# Designing a minibinder against a DUF2508 family protein

An arginine sits amid the hydrophobic side chains of a helical surface on the target, a DUF2508 family protein from Bacillaceae. A 92-residue minibinder was modelled against this surface, facing it with its second and third helices. Every structure and binding outcome here came from prediction, and none was measured.

Target sequence: MLLNHQELHEFEYVLKKEMEELRFDLEDHRIDAIVKSVLEERYQIIYRLFCRFAKPCDCRRYLRQKQRN

Starting binder and first lead: GSEEEKKELADAILERFLAKAEEVQEEVKEIDDADLAKDFLILYFVLVSPPLKRIFKENNLSSTDLAKVKARLYIKLSEMLDEIEAEAARRS

That arginine, the target's Arg42, formed a hydrogen bond with the backbone of the binder's Phe45. All mutations below were made in the binder, and each mutant was built on and compared with the current lead.

1. Asp39 to Asn with Leu43 to Tyr was predicted to be strongly affinity-reducing. Asp39 had formed a salt bridge with the target's Arg52 and rested against its Leu49, while Leu43 had touched its Phe11. The mutant could not be placed reliably on the target. Losing the charge or adding a bulky ring could each have been responsible.

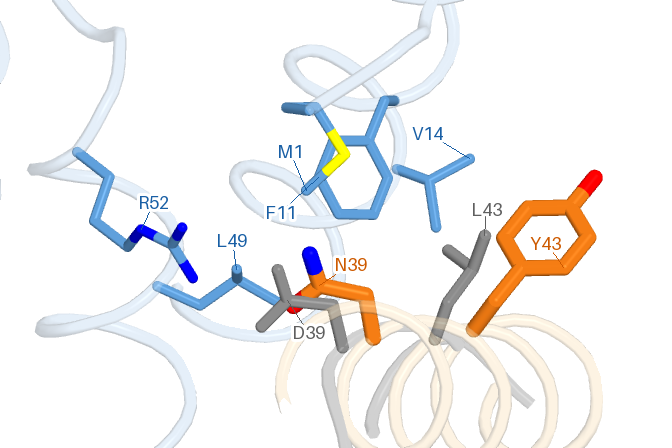
Asp39 to Asn and Leu43 to Tyr, overlaid on the lead's pose, with old side chains gray, new ones orange and target residues, including Phe11, Leu49 and Arg52, blue. These views use one predicted model apiece and draw its polar contacts as dashes; the description keeps to bonds found in a majority of the models.

2. For the Leu43 to Ile mutant, predicted binding was about the same. Isoleucine met the target's Phe11 as leucine had, suggesting that either hydrophobic shape suited the aromatic ring. The current lead stayed.

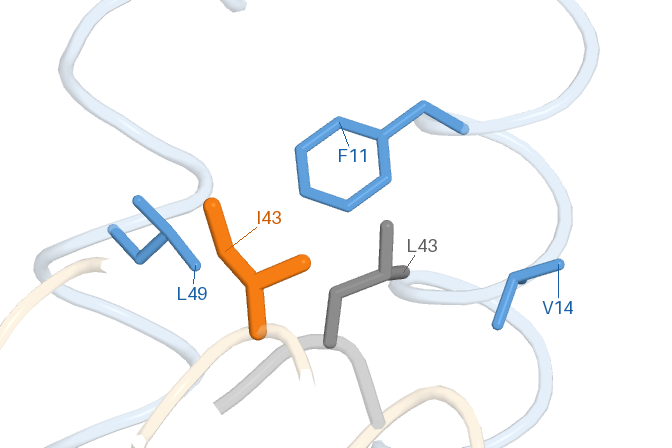
Leu43 to Ile beside the target's Phe11, Val14 and Leu49.

3. Asp39 to Glu and Leu43 to Ala, applied together, yielded a far looser binder in the model. No dependable pose emerged. Glutamate kept the negative charge, but its extra length may have suited the target's Arg52 poorly, or alanine may have been too short to cover the target's Phe11.

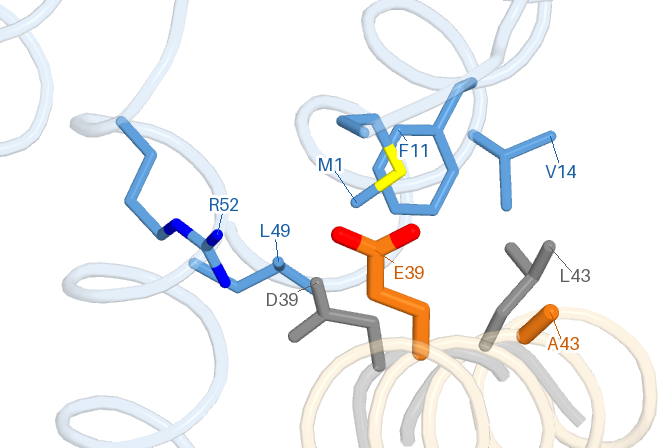
Asp39 to Glu and Leu43 to Ala, overlaid on the lead's pose near the target's Phe11, Leu49 and Arg52.

4. Here Asp39 to Ile was examined with Ser49 to Gln, and predicted binding was diminished. Isoleucine could not replace the salt bridge to the target's Arg52, and glutamine lengthened a side chain that had hydrogen-bonded to the target's Glu18. With the mutant's placement uncertain, either remained a possible cause.

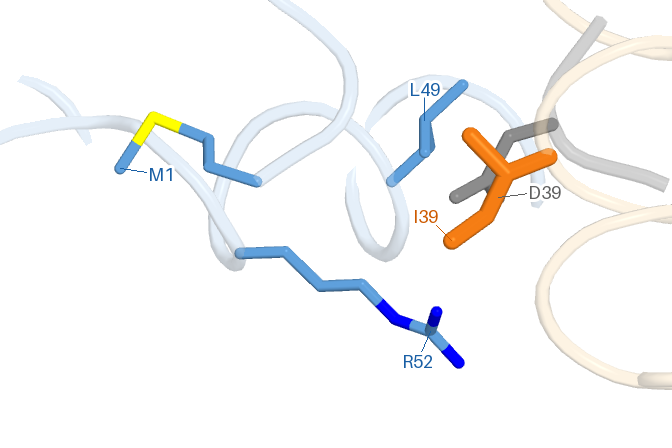
Asp39 to Ile beside the target's Met1, Leu49 and Arg52.

5. By the model's reckoning, Leu43 to Ile with Ser49 to Asn made a weaker binder than the current lead. The complex was too uncertain to show new contacts. Since Ile43 alone had been neutral, suspicion fell on asparagine, which perhaps fitted less easily than serine beside the target's Glu18.

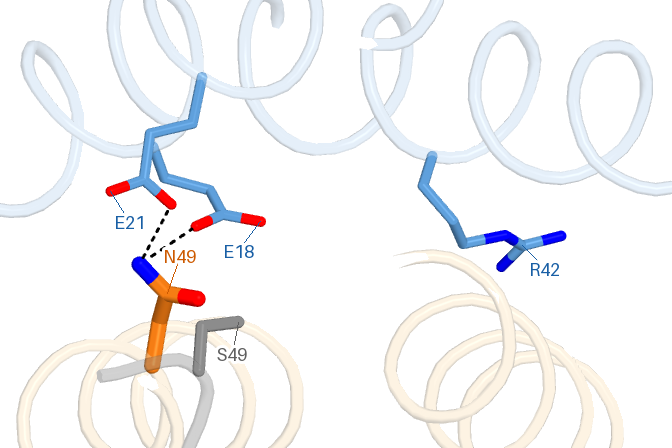
Ser49 to Asn beside the target's Glu18, Glu21 and Arg42.

6. With Gln25 to Met and Val46 to Ala, predicted engagement of the target waned. Gln25, in the binder's first helix, had made no steady contact, whereas Val46 had nestled among the target's Val14, Leu15, Glu18 and Ile46. The mutant had no trustworthy pose, and this pair alone could not show which mutation mattered.

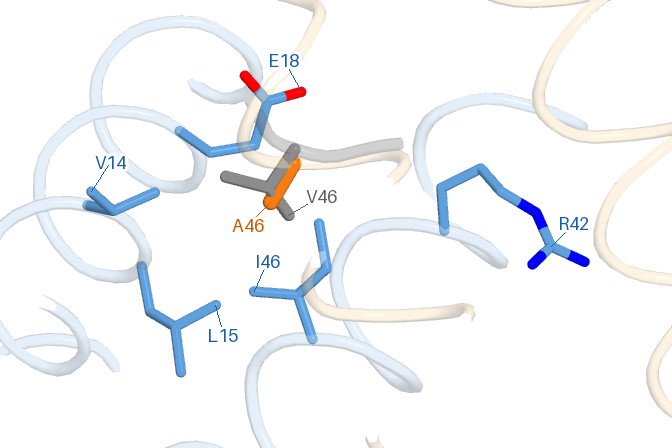
Val46 to Ala among the target's Val14, Leu15, Glu18 and Ile46.

7. Asp39 to Asn with Tyr74 to Asp was computed to be sharply affinity-reducing. Tyr74 had lain across the target's Val38, Glu41, Arg42 and Ile45, and the mutant found no convincing position. Aspartate may have been repelled by that glutamate, but the binder had also lost the charge that paired with the target's Arg52.

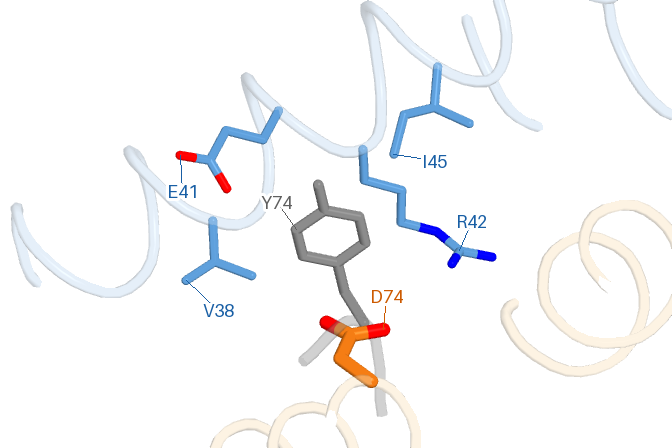
Tyr74 to Asp beside the target's Val38, Glu41, Arg42 and Ile45.

8. For the mutant combining Leu47 to Phe and Ala71 to Gly, modelled binding was far worse. Leu47 had touched the target's Val14, and Ala71 its Val38, but the new arrangement was unresolved. Phenylalanine might have crowded the interface, while glycine removed a methyl group and could have loosened the third helix.

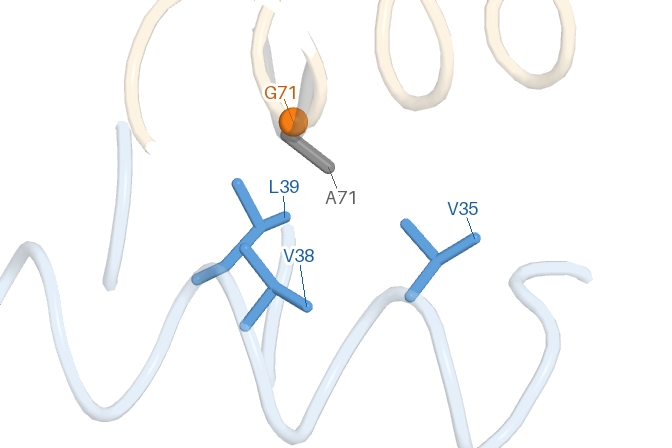
Ala71 to Gly, overlaid on the lead's pose near the target's Val35, Val38 and Leu39.

9. Val46 to Ala, applied alone, yielded a binder predicted to be roughly equivalent to the current lead. Alanine retained only the contact with the target's Glu18. The binder's Phe45 lost its hydrogen bond to Arg42, and its Leu81 left the target's Ile45. In possible compensation, the binder's Tyr74 gained a hydrogen bond to the target's Glu18 and contact with its Leu39, while the binder's Leu77 reached Arg42. The mutation was not kept, but it pointed to Met25, or the combination, as the trouble in mutant 6.

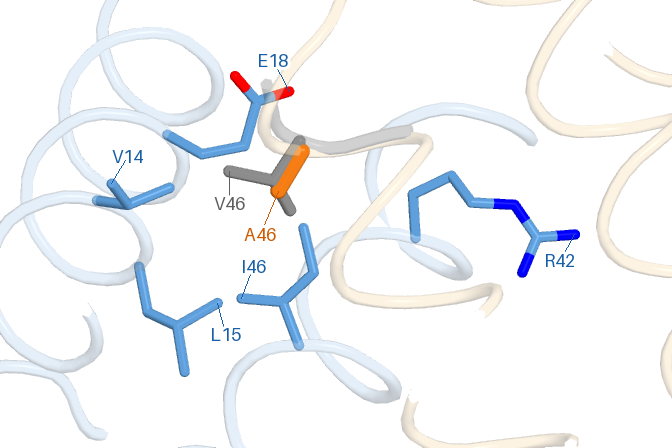
Val46 to Ala with the target's Val14, Leu15, Glu18, Arg42 and Ile46.

10. Tyr74 to Asn was examined next, and predicted binding was greatly enhanced. Asparagine stayed against the target's Val38 and Arg42 but gave up its Glu41 and Ile45. The binder's Leu77 now met that isoleucine, and its Lys70 traded a salt bridge with the target's Asp25 for bridges to Glu18 and Glu21. A smaller, uncharged side chain may have let the third helix settle more favorably. This mutant became the current lead.

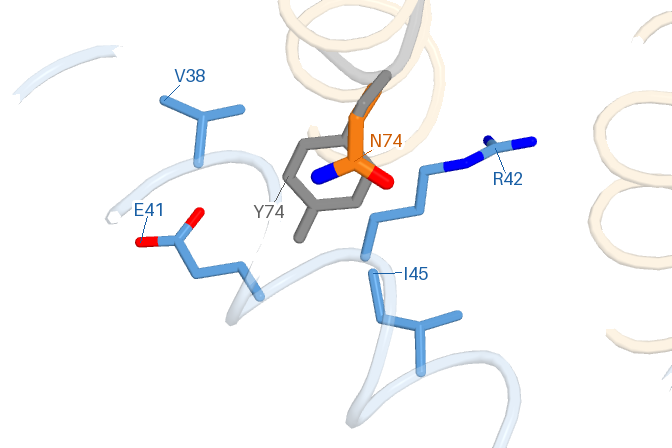
Tyr74 to Asn beside the target's Val38, Glu41, Arg42 and Ile45.

11. By the model's reckoning, Val46 to Glu with Asn74 to Tyr made a far weaker binder. Its contacts could not be read with confidence. Glutamate put a negative charge where valine had faced the target's Glu18 and hydrophobic neighbors, a plausible penalty. However, restoring tyrosine undid the previous gain and might have explained the drop by itself.

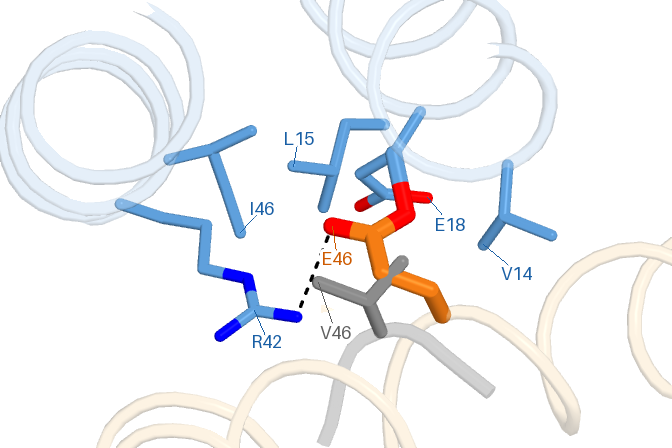
Val46 to Glu among the target's Val14, Leu15, Glu18 and Ile46.

12. With Lys68 to Gln, modelled engagement persisted essentially unchanged. Both side chains only grazed the target's Val35, so the positive charge seemed to contribute little here. The current lead kept its lysine.

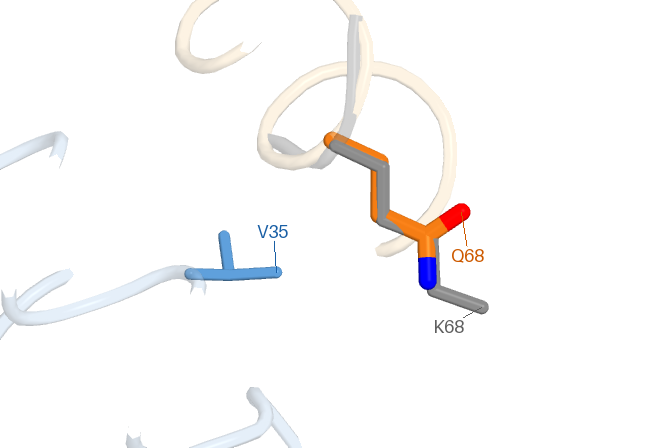
Lys68 to Gln near the target's Val35.

13. Leu81 to Tyr was predicted to be affinity-reducing. Leucine had leaned on the target's Ile45, whereas tyrosine found no consistent partner. A new hydrogen bond from the binder's Ser78 to the target's Glu41 apparently did not make up for the change. The larger, more polar ring may have fitted this spot poorly.

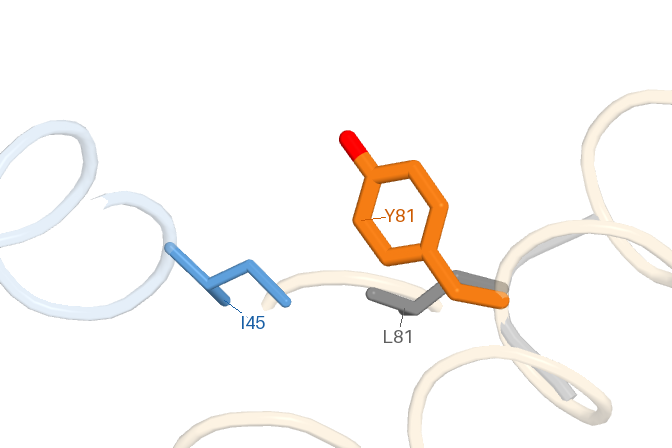
Leu81 to Tyr near the target's Ile45.

14. For the mutant carrying Val46 to Trp and Ala67 to Trp, computed binding was much worse. Val46 had sat against the target patch around Leu15 and Ile46, and Ala67 had touched the target's Ile31 in the starting design. No reliable complex was predicted, perhaps because one or both tryptophans held the helices away from the target.

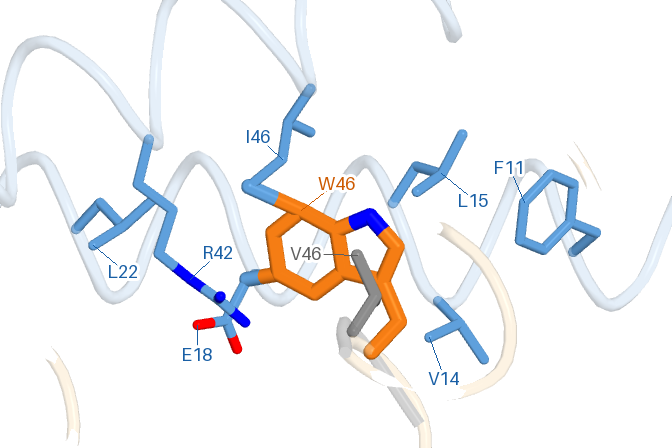
Val46 to Trp among target residues including Val14, Leu15, Glu18, Arg42 and Ile46.

15. Leu43 to Ile and Ser49 to Ala, applied together, yielded a tighter binder in the prediction. Ile43 preserved the contact with the target's Phe11. Ser49 had been hydrogen-bonded to the target's Glu18 and Arg42, which alanine merely brushed. The binder's Asp39 also lost touch with the target's Leu49, and its Val46 with the target's Val14, so the contacts did not explain the gain. Ile43 had been neutral in the starting design, hinting at a role for the small alanine, but Ala49 was never tested alone. Both mutations joined Asn74 in the current lead.

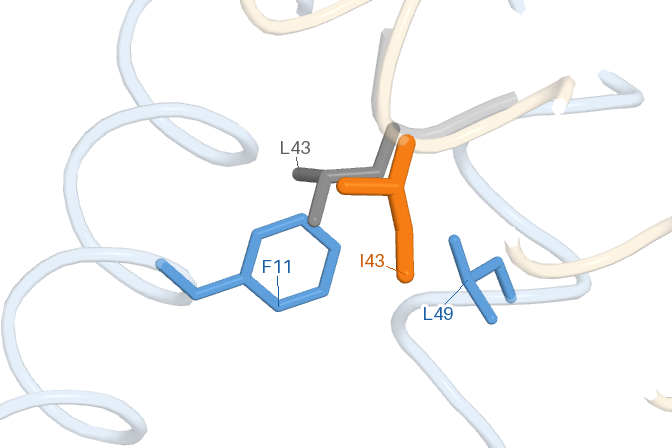
Leu43 to Ile beside the target's Phe11 and Leu49.

16. When Lys57 to Glu was examined, predicted binding was largely unaffected. Neither residue made lasting contact with the target from this part of the second helix, which probably explained why reversing the charge mattered so little. The mutation was not carried forward.

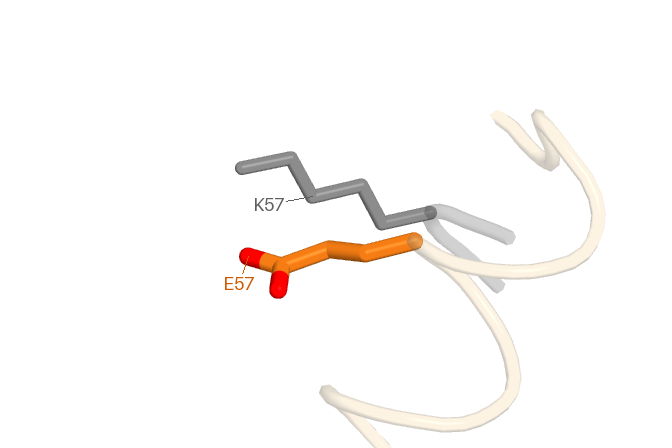
Lys57 to Glu, with no target residue close enough to be drawn.

17. By the model's reckoning, Ser78 to Gly made about as good a binder as the current lead. Serine had only skimmed the target's Ile45, and glycine made no steady contact, so there was presumably little to lose. The current lead stayed.

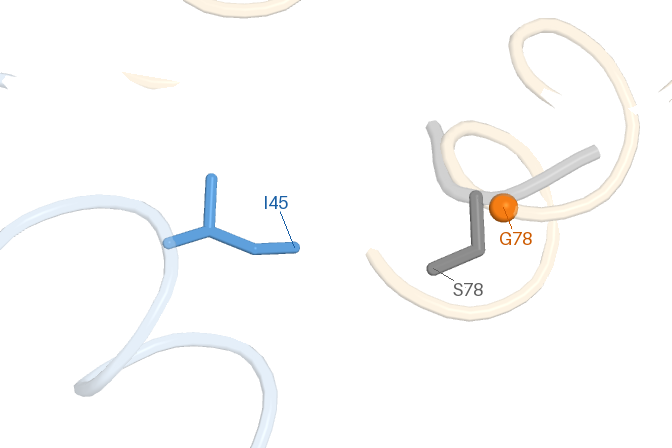
Ser78 to Gly near the target's Ile45.

The best design overall was mutant 15, carrying Leu43 to Ile, Ser49 to Ala and Tyr74 to Asn. It was predicted to bind far better than the starting design, and its interface was modelled with confidence.

Final sequence: GSEEEKKELADAILERFLAKAEEVQEEVKEIDDADLAKDFLIIYFVLVAPPLKRIFKENNLSSTDLAKVKARLNIKLSEMLDEIEAEAARRS

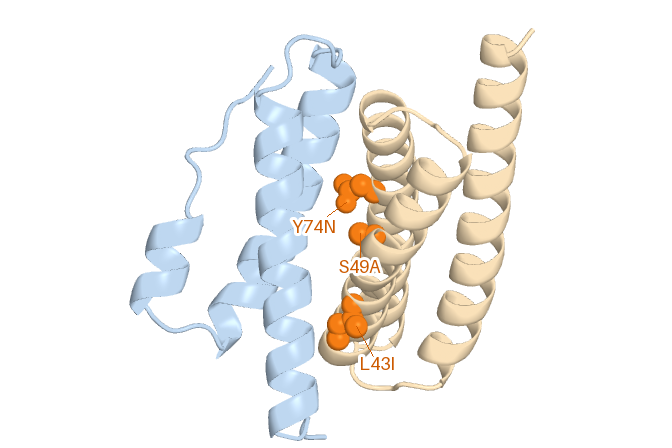
The final complex, with the target pale blue, the binder pale orange and the side chains that differ from the start as orange spheres.

For this target, the predictions favored compact hydrophobic side chains flanked by complementary charges. On the binder's second helix, Ile42 met the target's Ile45, Ile43 its Phe11, and Val46 its Leu15 and Ile46, while the Phe45 backbone held Arg42. On the third helix, Ala71 and Ile75 covered the target's Val38, and Leu77 its Ile45. Salt bridges ran from the binder's Asp39 to the target's Arg52, from Lys53 to its Glu21, and from Lys70 to its Glu18 and Glu21.

The clearest predicted preference was for asparagine over tyrosine at binder position 74. Position 43 accepted leucine or isoleucine, position 46 tolerated alanine, and position 49 fared best when small. The predictions argued against tyrosine at 81. They also disfavored replacing Asp39, putting bulky rings at 43, 46, 47 or 67, glycine at 71, or acids at 46 or 74, although those warnings all came from paired mutations.